A binder to this site on KhpA, an RNA-binding protein from unclassified Elusimicrobiota, faced a problem of mixed charge. Glutamates, lysines and arginines lay close together across helices and strands, with only small nonpolar patches among them. Covering such groups strips away their water, a cost that the binder has to repay with suitable partners.

The target sequence was: MKEAMCYLLNNLLEKREQAEIEYEEQGSISRFKIKVDPADRGKIIGKDGKIIRSLRNIFSIVGRKNNKKVFIEIV

The starting antibody Fv was: VH: EVQLVESGGGLVQPGGSLRLSCAASGYTFSVSAMHWVRQAPGKGLEWVARVNPFFGRTSYNQKFKGRFTLSVDNSKNTAYLQMNSLRAEDTAVYYCARNWLAWWGQGTLVTVSS VL: DIQMTQSPSSLSASVGDRVTITCRSSQSISSDYGNSYLHWYQQKPGKAPKLLIYTVSNLASGVPSRFSGSGSGTDFTLTISSLQPEDFATYFCSQLYYPPVTFGQGTKVEIK

This is the structural model for those sequences.
Amino acid sequence: MKEAMCYLLNNLLEKREQAEIEYEEQGSISRFKIKVDPADRGKIIGKDGKIIRSLRNIFSIVGRKNNKKVFIEIV
Amino acid sequence: EVQLVESGGGLVQPGGSLRLSCAASGYTFSVSAMHWVRQAPGKGLEWVARVNPFFGRTSYNQKFKGRFTLSVDNSKNTAYLQMNSLRAEDTAVYYCARNWLAWWGQGTLVTVSS
Amino acid sequence: DIQMTQSPSSLSASVGDRVTITCRSSQSISSDYGNSYLHWYQQKPGKAPKLLIYTVSNLASGVPSRFSGSGSGTDFTLTISSLQPEDFATYFCSQLYYPPVTFGQGTKVEIK
């Protein structure tokens, strides 16, 4: 799950070295908090939020395979 | 509970070297970025460096011009700050911090004096 | 590098006073989406900084509601609505928007 997020962000972000991720698990909940360079925020959110919604859908599916509810927050 | 414990501080002569450690627990070390921040006695805070194990990258404050090297050992959940060519002005408490500087360790004192 | 300038450098106040500290960045740190990575910290002598406010206005866990933050662009404010004995400390702002991370010089709040 973390490796998949790394792969997606490395291919999506221009200023990858400026990105920070916090990952926490509390019981069945997995939470990603993602900070990116301001120039990359539009890339991760996408037009009308389409990219961030797609990320949330993908990780919701991956999370269910591991009995986790996954939340993604762009900080 | 998140815990960050710095160690390795002490007295060193000018020109000397010292390696600081930041041992971490209570979160996924291999994903989260780790920062080093220092504070000279009676002075403000100064950012030193960041490692992002998730992207395999480090960033440094250019003020230190290659004298400091940050590394990680994911098997020990530990970040290291190698400090070389130390000067009196490097005397400070060195903190490690994570989660966008929300969680700080207790700090370790480095004194550079003859 | 983004310079962070705090005002005042020190102040004296009594318990119950309203205290306002300002922080100014040398350039805008607000995104098009309204987010600014500006944090406020409290530091007592011999202790590590403690997060008070993250992302301009969000209280960190366990921080009393007498603390509040506001601002945008280049101008940011920390307010303590009614100063308590445990609030005498030094306060720092920090920006994490553009590297390197930079801090304000600090504001020492002292008992009058």
């Amino acid at each position: 799950m973390k490796e998949a997020m790394c792969y997606l962000l490395n291919n999506l972000l221009e200023k990858r070295e400026q990105a920070e991720i916090e990952y926490e698990e509390q019981g069945s909940i997995s939470r990603f908090k993602i900070k990116v360079d301001p120039a990359d925020r539009g890339k991760i959110i996408g037009k009308d939020g389409k990219i961030i919604r797609s990320l949330r859908n993908i990780f919701s599916i991956v999370g269910r395979k591991n009995n986790k509810k996954v939340f993604i927050e762009i900080v | 509970e998140v815990q960050l414990v710095e160690s390795g501080g002490g007295l060193v002569q000018p020109g000397g070297s010292l390696r600081l450690s930041c041992a971490a627990s209570g979160y996924t070390f291999s994903v989260s970025a780790m920062h080093w921040v220092r504070q000279a006695p009676g002075k403000g805070l100064e950012w030193v460096a960041r490692v992002n194990p998730f992207f395999g990258r480090t960033s440094y404050n250019q003020k230190f011009k290659g004298r400091f090297t940050l590394s990680v050992d994911n098997s020990k959940n530990t970040a290291y700050l190698q400090m070389n060519s130390l000067r009196a002005e490097d005397t400070a408490v060195y903190y490690c911090a994570r989660n966008w500087l929300a969680w700080w360790g207790q700090g370790t004192l480095v004194t550079v004096s003859s | 590098d983004i310079q962070m300038t705090q005002s005042p450098s020190s102040l004296s106040a009594s318990v119950g006073d309203r205290v306002t500290i300002t922080c100014r960045s040398s350039q805008s740190i607000s995104s098009d989406y309204g987010n600014s990575y500006l944090h406020w910290y409290q530091q007592k002598p011999g202790k590590a900084p403690k997060l008070l406010i993250y992302t301009v206005s969000n209280l960190a866990s366990g921080v009393p509601s007498r603390f509040s933050g506001s601002g945008s662009g280049t101008d940011f404010t920390l307010t303590i609505s009614s100063l308590q004995p445990e609030d005498f400390a030094t306060y720092f702002c920090s920006q994490l928007y553009y590297p390197p991370v930079t801090f304000g010089q600090g504001t020492k709040v002292e008992i009058k």

Computation, not experiment, supplied every structure and every effect on binding described here. Numbering runs sequentially along each chain; binder residues are marked VH or VL, and unmarked ones belong to the target. Each round mutated the best design so far, called the parent.

Round 1 combined VH N99D in CDR-H3 with VL Y98F in CDR-L3. The starting design could not be placed reliably on the target, so neither old residue had known contacts. Here the pair was predicted to lower binding, and it was dropped. The variant could not be placed either, leaving the effects of the added charge and the missing hydroxyl unresolved.

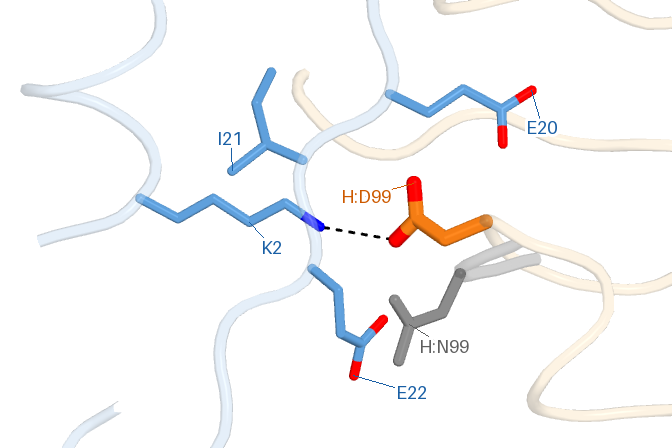
VH N99D is shown near the target's Glu20, Ile21 and Glu22, with the old binder laid onto the new pose, the old side chain gray, the new one orange and target residues blue. Here and below, any dashes link polar atoms that lie close in one sampled model; the text counts only contacts that most of the models share.

Round 2 tried VL P99D in CDR-L3, where the proline's contacts were likewise unknown. There was reason to expect weaker binding, so the parent stayed. The pose remained uncertain. Proline restrains a loop's backbone, and losing that restraint may have mattered, but no contacts were available to explain the result.

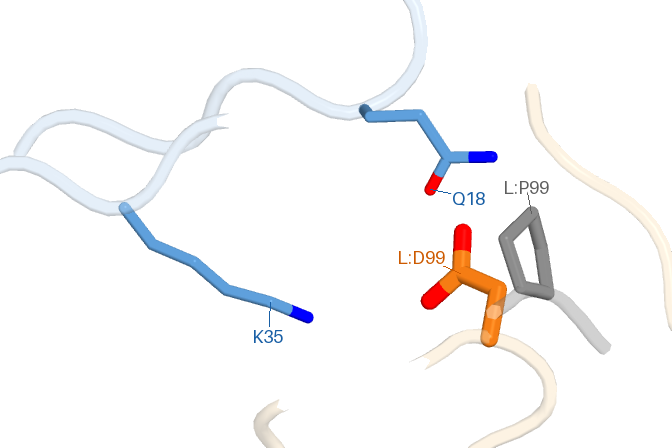
VL P99D is shown with the target's Gln18 and Lys35.

Round 3 paired VH R57Y in CDR-H2 with VL N35Q in CDR-L1, again with no dependable picture of the old residues. Against the parent, the predicted advantage went to the variant, and both mutations were carried forward. A credible pose now emerged. VH Tyr57 hydrogen-bonded to Asn10 and Arg16 and lay against Arg16 and Glu17, while VL Gln35 rested on Arg41. Tyrosine plausibly suited Arg16 better than another positive charge did, and glutamine offered more reach than asparagine, though the credit could not be divided.

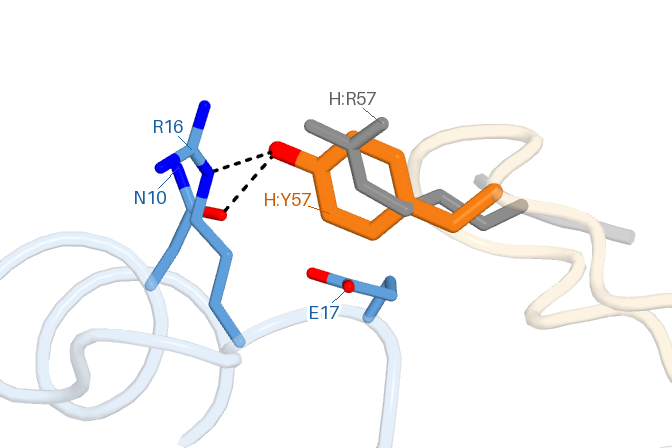
VH R57Y is shown with the target's Asn10, Arg16 and Glu17.

Round 4 made VH F55H in CDR-H2, where the phenylalanine covered Cys6, Tyr7 and Asn10 on a target helix. Here the mutation was predicted to lower binding and was discarded. The model no longer settled on a pose. Histidine's smaller, more polar ring was probably a poorer cover for this partly nonpolar patch.

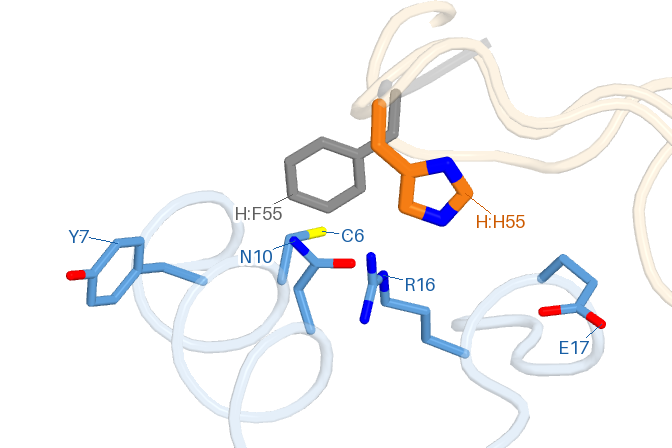
VH F55H is shown with the target's Cys6, Tyr7, Asn10, Arg16 and Glu17.

Round 5 introduced VH T28R in CDR-H1. The threonine had touched Lys2 and hydrogen-bonded to it. Binding was expected to become weaker, and the parent was kept. No trustworthy pose was found, but exchanging a compact hydroxyl-bearing residue for a long cation beside a lysine could have both removed a bond and added repulsion.

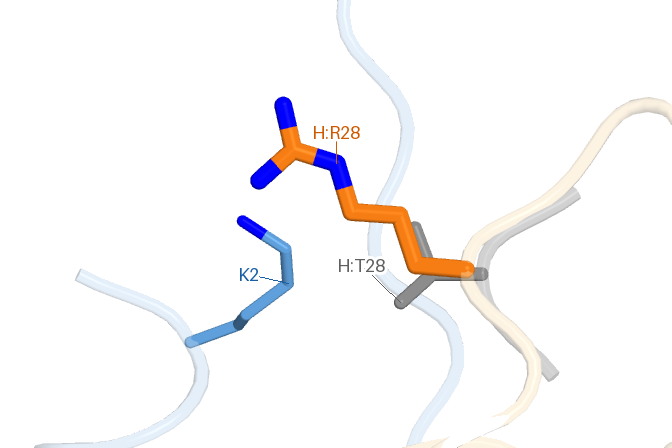
VH T28R is shown with the target's Lys2.

Round 6 tested VH V31L+S32V in CDR-H1, where the valine sat against Cys6 and the serine grazed Ile21. The computed comparison favored the parent by a wide margin. The variant's placement became uncertain. Both mutations added bulk and one removed a hydroxyl, so crowding or lost hydrogen bonding may have been responsible.

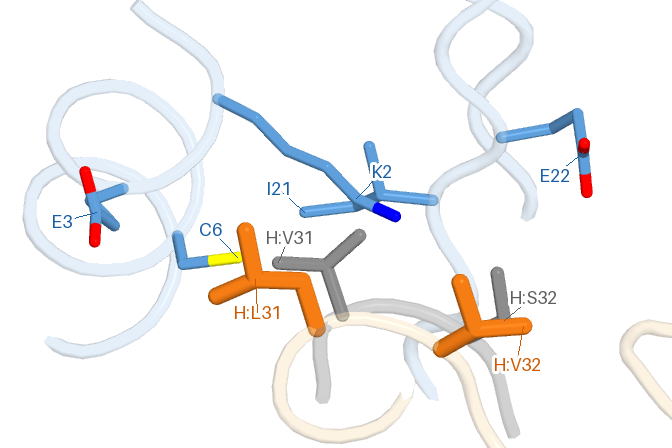
VH V31L+S32V is shown with the target's Lys2, Glu3, Cys6, Ile21 and Glu22.

Round 7 made VL S31D in CDR-L1, at a serine with no consistent target contact. Here the mutation was predicted to raise binding, and the variant became the parent. The aspartate formed a salt bridge with Arg41. Nearby, VL Tyr33 gained contact with Gly42 and VL Gln35 bonded to the Val75 backbone, although VH Thr28 lost its hydrogen bond to Lys2. Giving the arginine a countercharge, from a position that had been idle, was the likely benefit.

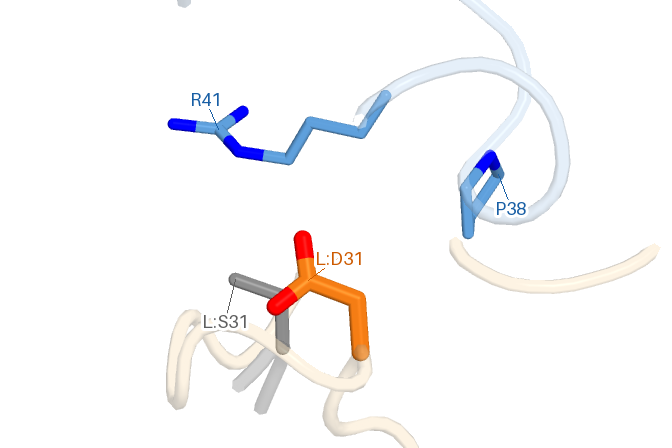
VL S31D is shown with the target's Pro38 and Arg41.

Round 8 joined VH F55I with VL P99T. The phenylalanine still covered Cys6, Tyr7 and Asn10, whereas the proline only brushed Gln18. There was reason to expect much weaker binding, and neither mutation was kept. VH Ile55 met Asn10, Arg16 and Glu17 instead, and VL Thr99 hydrogen-bonded to Gln18. Bonds appeared elsewhere too, but VH Phe54 left Glu3 and VH Tyr57 lost its bond to Asn10. New polar contacts apparently did not make up for a loosened hold on the helix, though either mutation could have contributed.

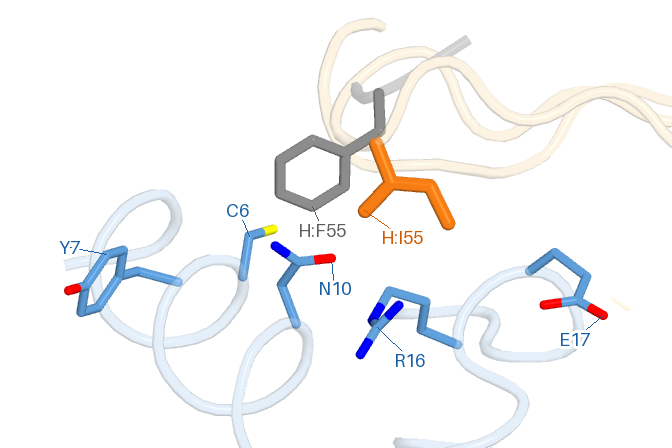
VH F55I is shown with the target's Cys6, Tyr7, Asn10, Arg16 and Glu17.

Round 9 combined VH N99S with VL Y33L in CDR-L1. The asparagine had hydrogen-bonded to the Ile21 backbone, and the tyrosine had lain over Arg41 and Gly42. Set against the parent, the variant held the predicted advantage, and both mutations were adopted. VH Ser99 touched and hydrogen-bonded to Glu22, and VH Ser32 switched its bond from the Ile21 backbone to Glu22. VL Leu33 kept contact with Arg41, while VL Tyr54 reached Val75. Small hydroxyl donors seemed to suit the glutamate, which would also fit the poor showing of aspartate in round 1, but neither round isolated VH position 99.

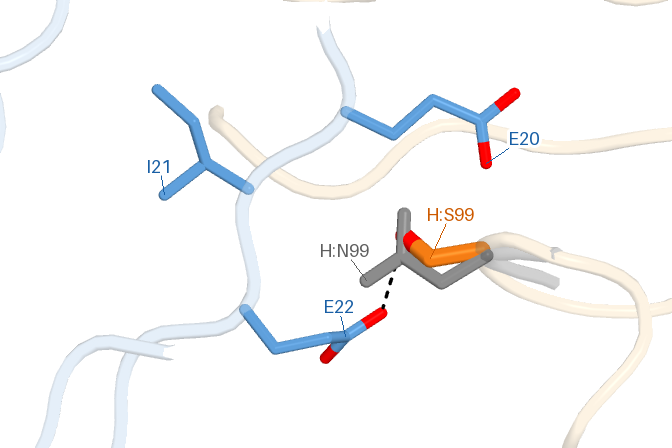
VH N99S is shown with the target's Glu20, Ile21 and Glu22.

Round 10 tried VL Q35I, at the glutamine that touched Arg41 and bonded to the Val75 backbone. Here the mutation was predicted to lower binding sharply and was rejected. Isoleucine still touched Arg41 but could not make the hydrogen bond, and VH Thr28 lost a bond to the Tyr23 backbone despite some gains elsewhere in VH. The position appeared to need a polar tip as well as reach.

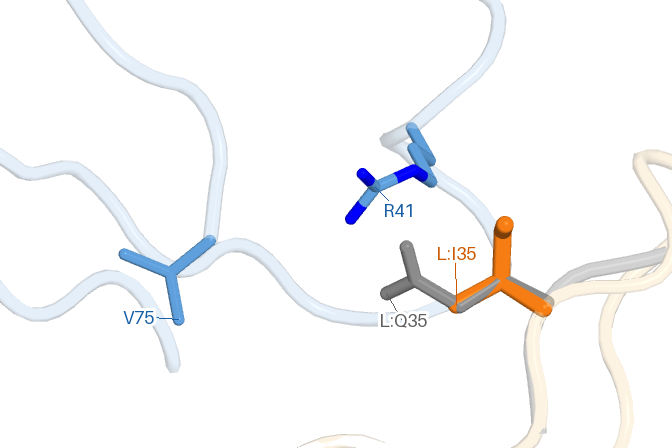
VL Q35I is shown with the target's Arg41 and Val75.

Round 11 made VL D31Y+P99V. The aspartate had touched Pro38 and paired with Arg41, and the proline lay at the edge of Gln18. Binding was expected to be far weaker, so the parent stood. VL Tyr31 leaned on Arg41 without a salt bridge, and VL Val99 contacted Gln18 and bonded to it through its own backbone. The pose shifted, bringing VH Arg50 near the like-charged Lys35 and drawing VH Thr28 and VH Val31 away from Lys2 and Cys6. Losing the charge pair was a plausible cause, but every replacement of this proline had also come in a losing variant.

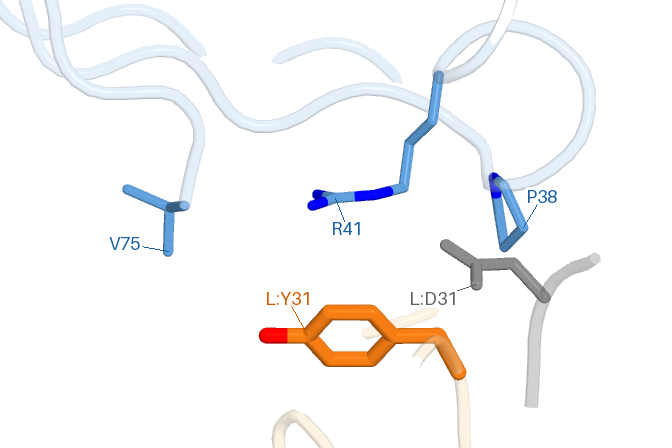
VL D31Y is shown with the target's Pro38, Arg41 and Val75.

Round 12 tested VH W100K in CDR-H3. The tryptophan spread across Glu20, Glu22, Lys33, Lys35 and Val75, and its backbone hydrogen-bonded to Glu20. In the modelled comparison, the parent won by a large margin. The variant had no reliable placement. Lysine might have paired with the glutamates, but it would also have faced other lysines, and it lacked the broad ring that could cover the hydrocarbon stems of both kinds of residue.

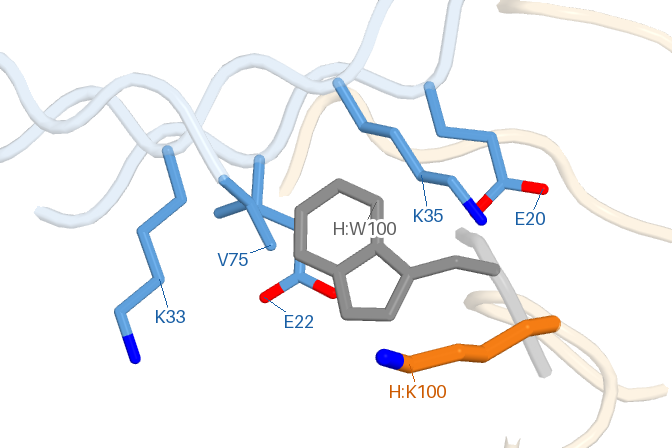
VH W100K is shown with the target's Glu20, Glu22, Lys33, Lys35 and Val75.

Round 13 paired VH T28L with VL Y37T in CDR-L1. The threonine had touched Lys2 and bonded to the Tyr23 backbone, while the tyrosine rested on Lys35 and Pro38. Here the pair was predicted to lower binding greatly and was set aside. VH Leu28 kept only the Lys2 contact, VL Thr37 merely skimmed Arg41, and VH Phe55 lost Tyr7. The missing hydrogen bond, the missing ring or both could have accounted for the decline.

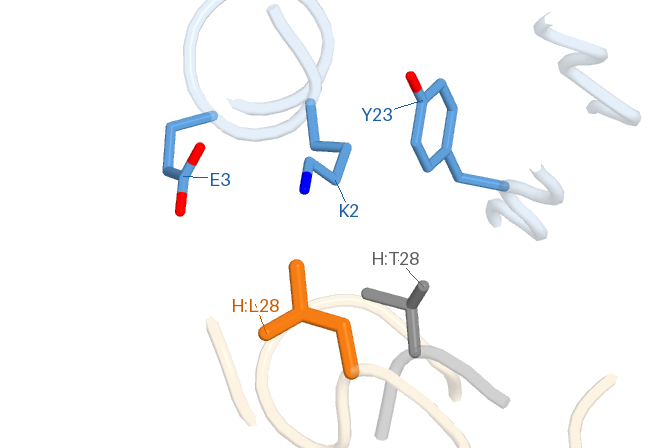
VH T28L is shown with the target's Lys2, Glu3 and Tyr23.

Round 14 applied VH T28A+VL Y37R to the same residues, the threonine by Lys2 and Tyr23 and the tyrosine on Lys35 and Pro38. There was reason to expect far weaker binding, and the parent remained. VH Ala28 touched Lys2 but made no bond to Tyr23. VL Arg37 contacted Val75 and bonded to its backbone, yet sat close to the positive Arg41, and VH Ser32 and VH Ser99 lost their bonds to Glu22. Repulsion may have added to the losses shared with round 13, though the two positions again changed together.

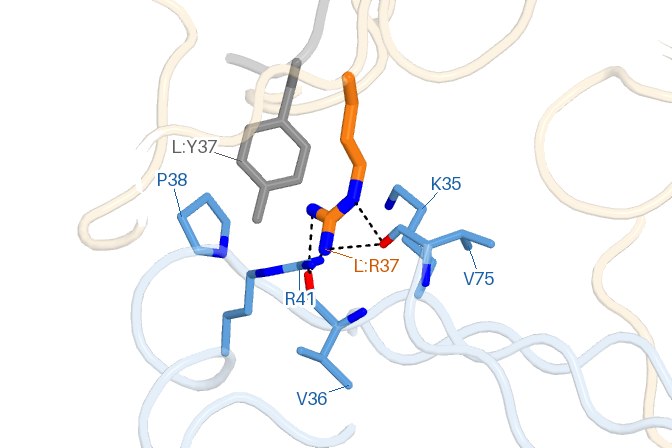
VL Y37R is shown with the target's Lys35, Pro38, Arg41 and Val75.

Round 15 made VH P53A in CDR-H2, at a proline with no lasting target contact. Compared with the parent, the variant had the predicted advantage and was kept. The alanine made no lasting contact either, while VH Ser99 gained Glu20 and VL Tyr54 lost Val75. The loop may have settled differently, but the contacts did not clearly explain the gain.

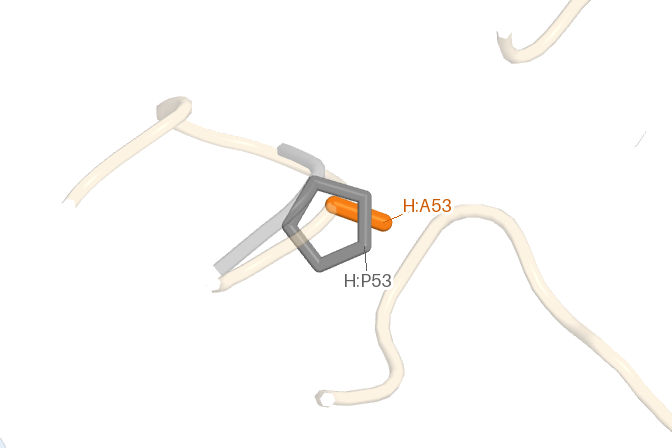
VH P53A is shown with no target residue close enough to be drawn.

The best design overall carried VH P53A+R57Y+N99S and VL S31D+Y33L+N35Q. It had a confidently modelled interface and was predicted to bind far better than the start.

Its sequence was: VH: EVQLVESGGGLVQPGGSLRLSCAASGYTFSVSAMHWVRQAPGKGLEWVARVNAFFGYTSYNQKFKGRFTLSVDNSKNTAYLQMNSLRAEDTAVYYCARSWLAWWGQGTLVTVSS VL: DIQMTQSPSSLSASVGDRVTITCRSSQSISDDLGQSYLHWYQQKPGKAPKLLIYTVSNLASGVPSRFSGSGSGTDFTLTISSLQPEDFATYFCSQLYYPPVTFGQGTKVEIK

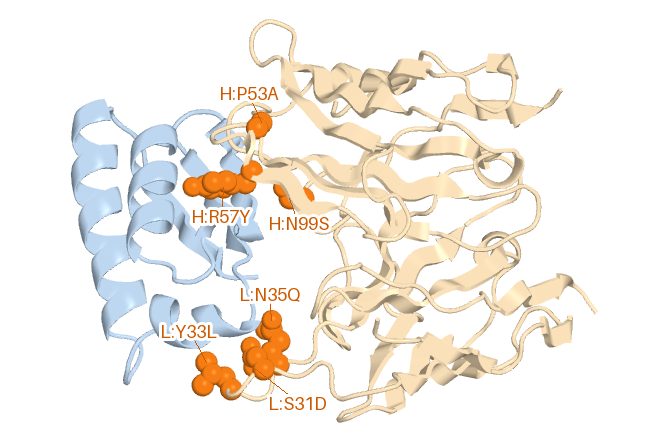
The final complex is shown with the target pale blue, the binder pale orange and the side chains that differ from the start as orange spheres.

Taken together, the predictions favored aromatic cover surrounded by matched polar partners. VH Trp100 spanned the target's strands, VH Phe54 and VH Phe55 covered the helix around Cys6 and Tyr7, VH Tyr57 linked Asn10 with Arg16 and Glu17, and VL Tyr37 lay on Lys35 and Pro38. Arg41 was best served by an acid at VL 31 and a long amide at VL 35. Glu22 took small hydroxyl donors at VH 32 and 99, and threonine at VH 28 supplied a bond to the Tyr23 backbone. VH Arg50 and VH Arg98 formed salt bridges with Glu20 and Glu22 respectively, though neither was tested by mutation.

The predictions counseled against giving up the rings at VH 55 and 100 or the polar tip at VL 35. Less certainly, they disfavored replacing VL Tyr37 or VL Pro99, enlarging VH 31 and 32, and placing positive charge beside Lys2 or Arg41. A new hydrogen bond was seldom enough when established contacts were lost along the way.